# Reading a minibinder's interface with a bulb-type lectin

A tryptophan sits in a surface loop of our target, a bulb-type lectin domain-containing protein from Otomorpha. A 77-residue minibinder lays its strands across this ring and the neighboring surface. The structures and binding outcomes here all come from computation, and none is an experimental observation.

Target: MRRNFLSMDEKLRKGDFLLSNNGEYKAVFQEDGNIVVYGWKPVWRSNTAGQTNASVLIMQGDCNCVMYTHGRALWHTNTHNPNVKDCRLTLRNDGRLVVENDGAVVWSSTN

Starting binder: RVTSEIYTYDTDEDELSDEEAEAVSEAVAEERGLTLTAEDDFAGYPAQRFTASDGSEYRILAISANGKLLLFIFRRN

Computed backbone of the complex, before any changes:
């Protein structure tokens, strides 16, 4: 069963996805470099389509979630935090993709 | 309820035109006996909507990059 989250230092590779717990949303890291949350309608995208050399999306130990190509950051949530406890990238049942620091939302895909 | 399927294929082309991607989706729909009902933009990609004989709604799109083709099939019953 596919998970709805990435824990600290876990990653998605292109073609992988998160599945919401209610089964209705997928957050897909696509081969064209885009990240898209799909329900019946599209609900959010990173707008990184065309970054075909993107290789990995990492929920980092510093609580920043970053998309890389060859070690160079292409996109990130800008959520670095010196007081890191336990961070996750979570796909919620309403289709929001969020970064949580010890349960508190520090970034959301609401726009 | 919404369910979805994602398929990945190796392909000789690095990218498909929008027209080529829609042709893939139409071929899949024809194989499944689905009837085209609309075309729309789905997260910035061309996508097509279909209905099945049982009234289920489908959305299909194909994305090609890096020698791979991603085929997405969404169903709402």

That tryptophan is W40, initially surrounded by binder V2, F42, E57, R59, F74 and R76. The site also includes target Y38 and a polar patch formed by Q30, E31, D32 and N34. Each design is built from, and compared with, the best design so far.

## 1. K68Y

What happens when K68Y puts tyrosine on the binder's fifth strand?

Prediction: The modelled interaction gets much weaker. Binder K68 rests against target E31, whereas the variant cannot be placed reliably. Losing a positive charge beside that acid may be responsible.

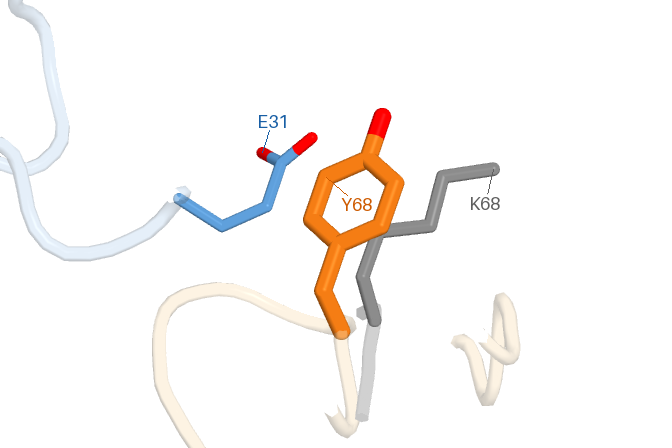
K68Y near target E31, overlaid on the earlier pose, with the old side chain gray, the new one orange and target residues blue. Each close-up shows one of several predicted models, with close polar atoms joined by dashes; the description keeps to bonds found in a majority of the models.

## 2. L61M

How does L61M, on the fourth strand, fare?

Prediction: Predicted binding is stronger. Leucine has no consistent target contact, but methionine reaches target Y38, probably because it is longer and more flexible. Although binder A43 loses target V36 and binder I63 loses target D32, L61M is carried forward.

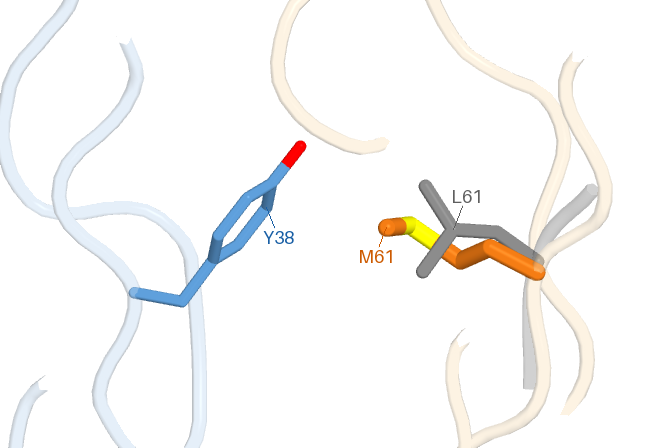
L61M beside target Y38.

## 3. Y45K

What follows from Y45K on the third strand?

Prediction: Predicted binding is far weaker. Binder Y45 hydrogen-bonds to target Q30, D32 and N34, while lysine only grazes Q30 and Y38. The binder shifts and contacts rearrange elsewhere, suggesting that the ring helps seat it.

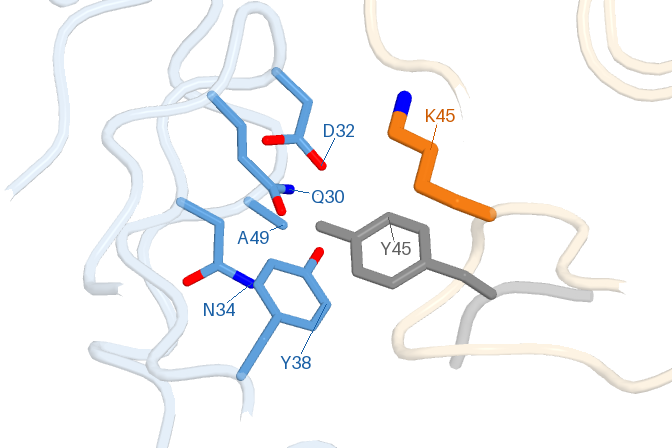
Y45K with target Q30, D32, N34 and Y38.

## 4. V2M and M61I

What if V2M on the first strand accompanies M61I on the fourth?

Prediction: Together they make the modelled interaction much weaker. Binder M2 keeps target W40 and adds E24 and G39, while binder I61 still meets target Y38. These contacts do not explain the decline, and neither substitution can be singled out.

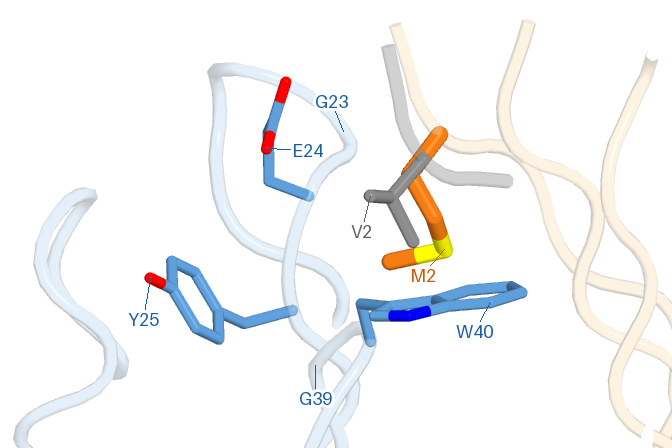
V2M with target E24, G39 and W40.

## 5. R1E

What does R1E, a charge reversal at the binder's first residue, do?

Prediction: The result is much weaker predicted binding. Arginine only brushes target N22 and E24, and the variant has no dependable placement. Repulsion from E24 is one possible cause.

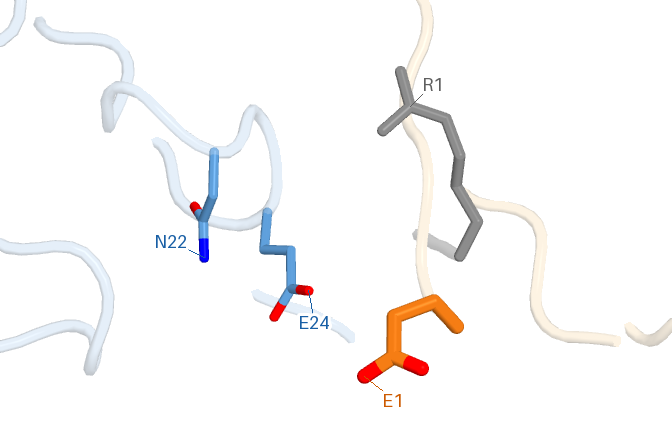
R1E near target N22 and E24.

## 6. L70Q and R76D

How do L70Q and R76D, both on the fifth strand, behave together?

Prediction: The modelled interaction gets weaker. Binder Q70 keeps leucine's contacts with target Q30 and E31 and adds a hydrogen bond to the E31 backbone. Binder D76 still meets target W40. Aspartate may suit that ring less than arginine does, but its effect is not isolated.

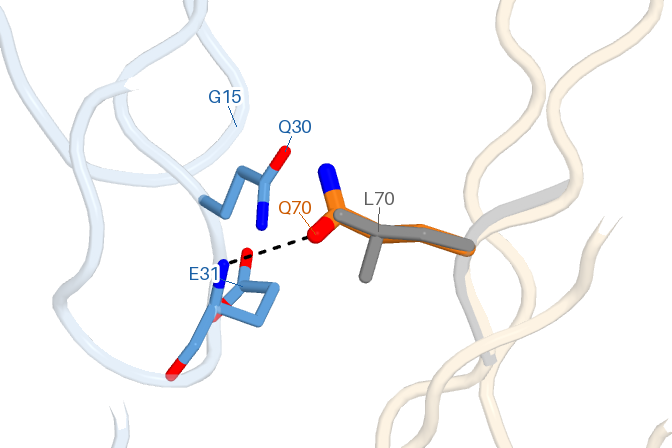
L70Q with target G15, Q30 and E31.

## 7. Y45H

Where does Y45H, with its smaller ring, lead?

Prediction: With histidine, predicted binding is weaker. The hydrogen bonds to target Q30, D32 and N34 disappear, and no lasting contact replaces them. Histidine may be too small or too polar here.

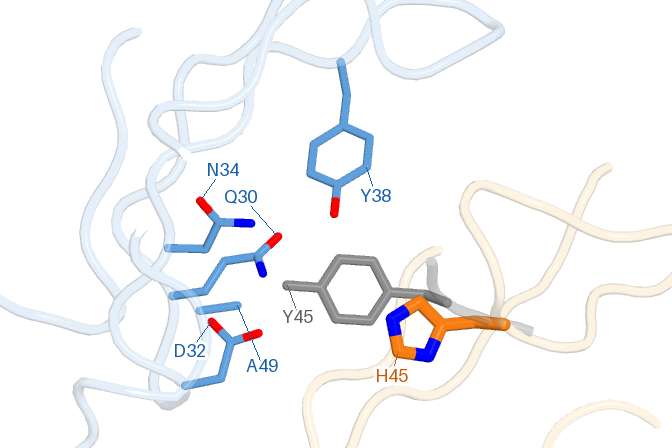
Y45H with target Q30, D32 and N34.

## 8. V2Y and N66L

What comes of pairing V2Y with the loop substitution N66L?

Prediction: This pair weakens the modelled interaction. Binder Y2 retains target W40, reaches E24 and G39, and hydrogen-bonds to the G39 backbone. Binder residue 66 touches target T52 before and after. The contacts leave the loss unexplained.

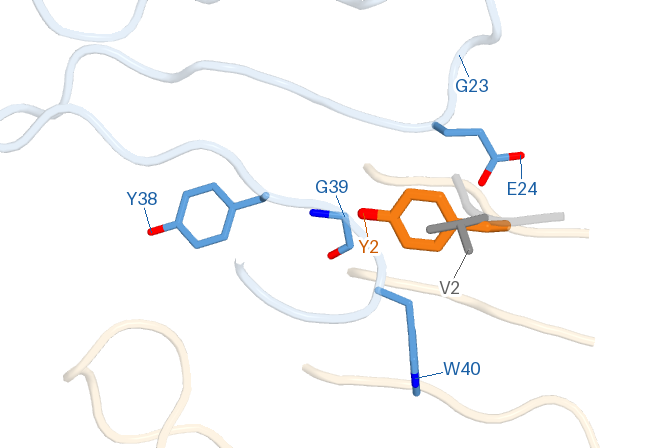
V2Y with target E24, G39 and W40.

## 9. D40E and L70Q

What if L70Q comes with D40E on the binder's second strand?

Prediction: The modelled interaction gets stronger, and both substitutions are kept. Binder Q70 again adds its hydrogen bond to the target E31 backbone. Binder residue 40 has no regular target contact in either form, but elsewhere binder R49 gains target W40 and binder I63 regains target D32. Glutamine plausibly suits the polar patch, though the credit belongs to the pair.

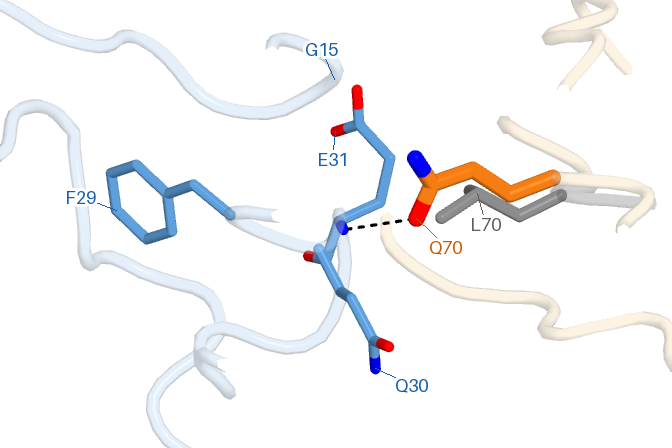
L70Q with target G15, F29, Q30 and E31.

## 10. E13K

What is the effect of reversing a binder loop's charge with E13K?

Prediction: Predicted binding stays about the same. Neither side chain consistently engages the target, which probably explains why. E13K is not adopted.

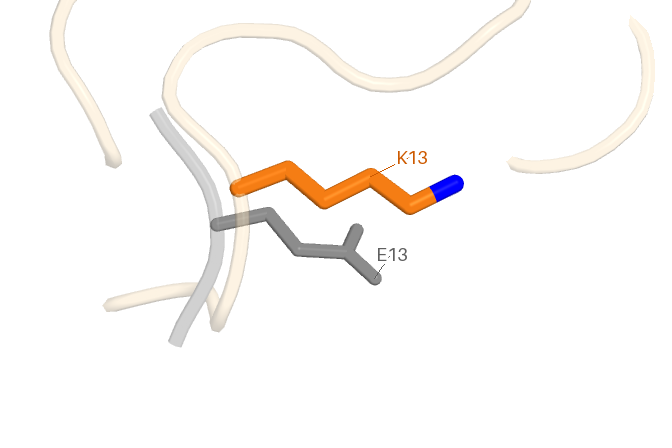
E13K, with no target residue close enough to show.

## 11. E5L and K68S

How does the design respond to E5L on the first strand plus K68S on the fifth?

Prediction: Its predicted binding is weaker. Binder residue 5 skims target K26 either way, and serine, like lysine, contacts target E31. The lost positive charge could matter, as with K68Y, but E5L may also contribute.

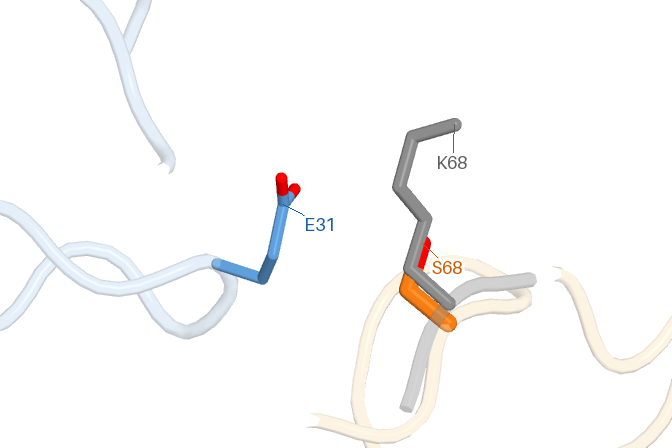
K68S beside target E31.

## 12. Y45F

What happens when Y45F removes the tyrosine's hydroxyl?

Prediction: The modelled interaction is roughly unchanged. Phenylalanine loses the hydrogen bonds to target Q30, D32 and N34, and only brushes the first two. Binder A43 also loses its backbone hydrogen bond to target R45, while binder I63 gains target Q30. Set beside lysine and histidine, this suggests that the six-membered ring matters more than the hydroxyl. Y45 stays.

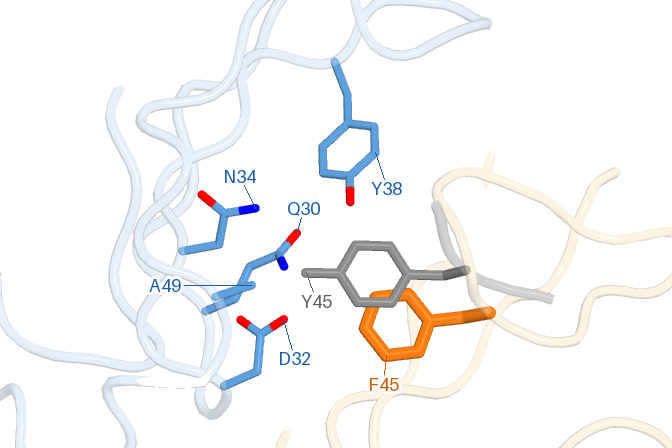
Y45F with target Q30, D32 and N34.

## 13. R76P

What does R76P do near the binder's end?

Prediction: Predicted binding becomes far weaker. Proline still touches target W40, and binder V2 gains target G39, so the contacts alone offer no explanation. Proline may distort the strand, and it removes a positive charge that could favor the tryptophan ring.

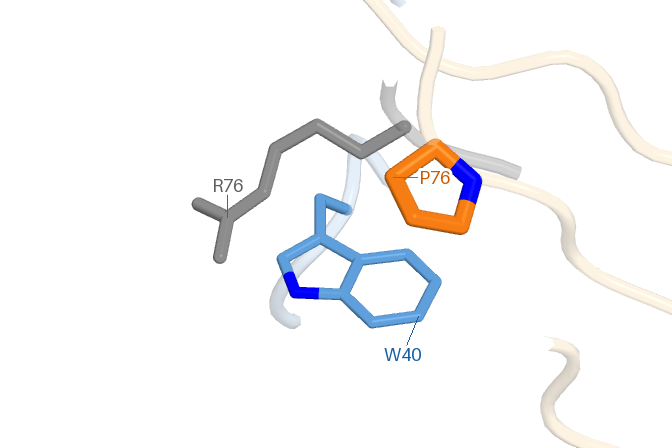
R76P beside target W40.

## 14. R49M and R76K

What about R49M on the third strand together with R76K?

Prediction: The modelled interaction holds about level. Binder M49 has only a glancing contact with target W40, where arginine lay against it, while binder K76 keeps its contact with that ring. Lysine may preserve a useful charge. Neither substitution is retained.

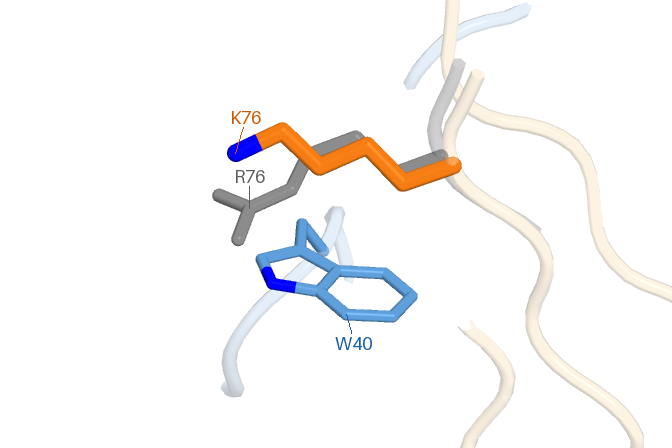
R76K beside target W40.

## 15. T51R

How does T51R, adding a charge to the third strand, turn out?

Prediction: There is little change in predicted binding. Neither threonine nor the longer arginine makes a persistent target contact, and T51 remains.

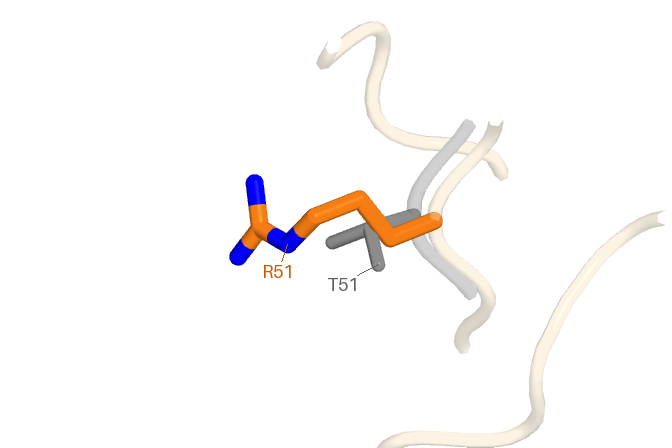
T51R, with no target residue near enough to draw.

## 16. F42M

What results when F42M trades a second-strand ring for a flexible chain?

Prediction: Predicted binding is stronger, and F42M is kept. Methionine retains target Y38, K41 and P42 but gives up W40. Binder R49 also leaves W40, and binder I63 switches from target D32 to Q30. A flexible chain may fit more comfortably, though the contacts do not establish why.

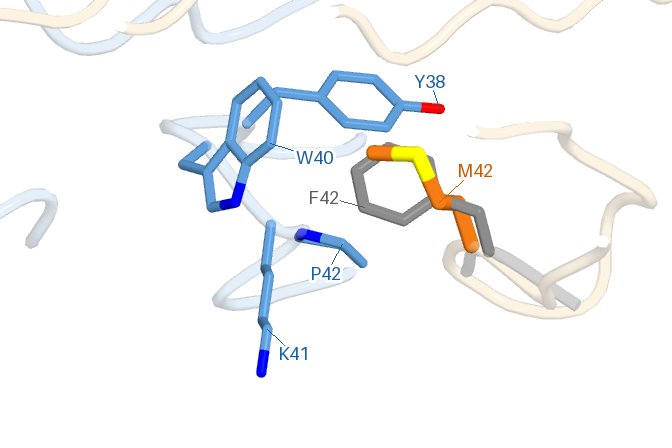
F42M with target Y38, W40, K41 and P42.

## What does this target want from a binder?

The best design overall carries D40E, F42M, L61M and L70Q. Its interface is confidently modelled, and its predicted binding is much stronger than that of the starting design.

Final binder: RVTSEIYTYDTDEDELSDEEAEAVSEAVAEERGLTLTAEEDMAGYPAQRFTASDGSEYRIMAISANGKLQLFIFRRN

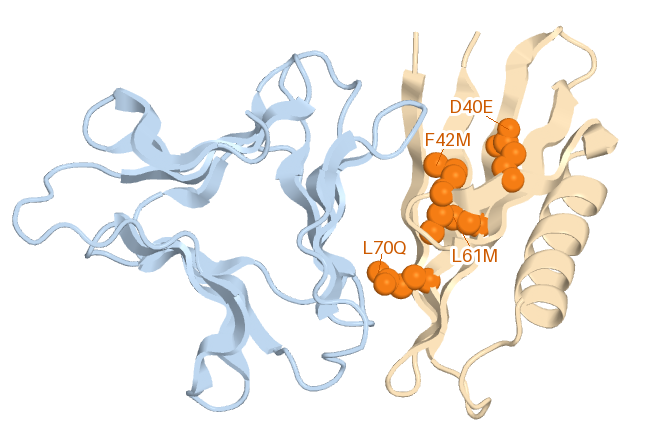
The final complex, with the target pale blue, the binder pale orange and side chains that differ from the start as orange spheres.

Around target Y38, the predictions favor methionine at binder positions 42 and 61, alongside the untested F72 and F74. Target W40 remains surrounded by binder V2, E57, R59, F74 and R76, with a positive side chain apparently preferred at 76.

At the polar patch, they favor tyrosine or phenylalanine at binder position 45, lysine at 68, and glutamine at 70 when paired with glutamate at 40.

They argue against glutamate at binder position 1, lysine or histidine at 45, tyrosine at 68 and proline at 76. Larger residues at position 2, tried only in pairs, add contacts yet accompany weaker predicted binding, so extra contact alone is a poor guide.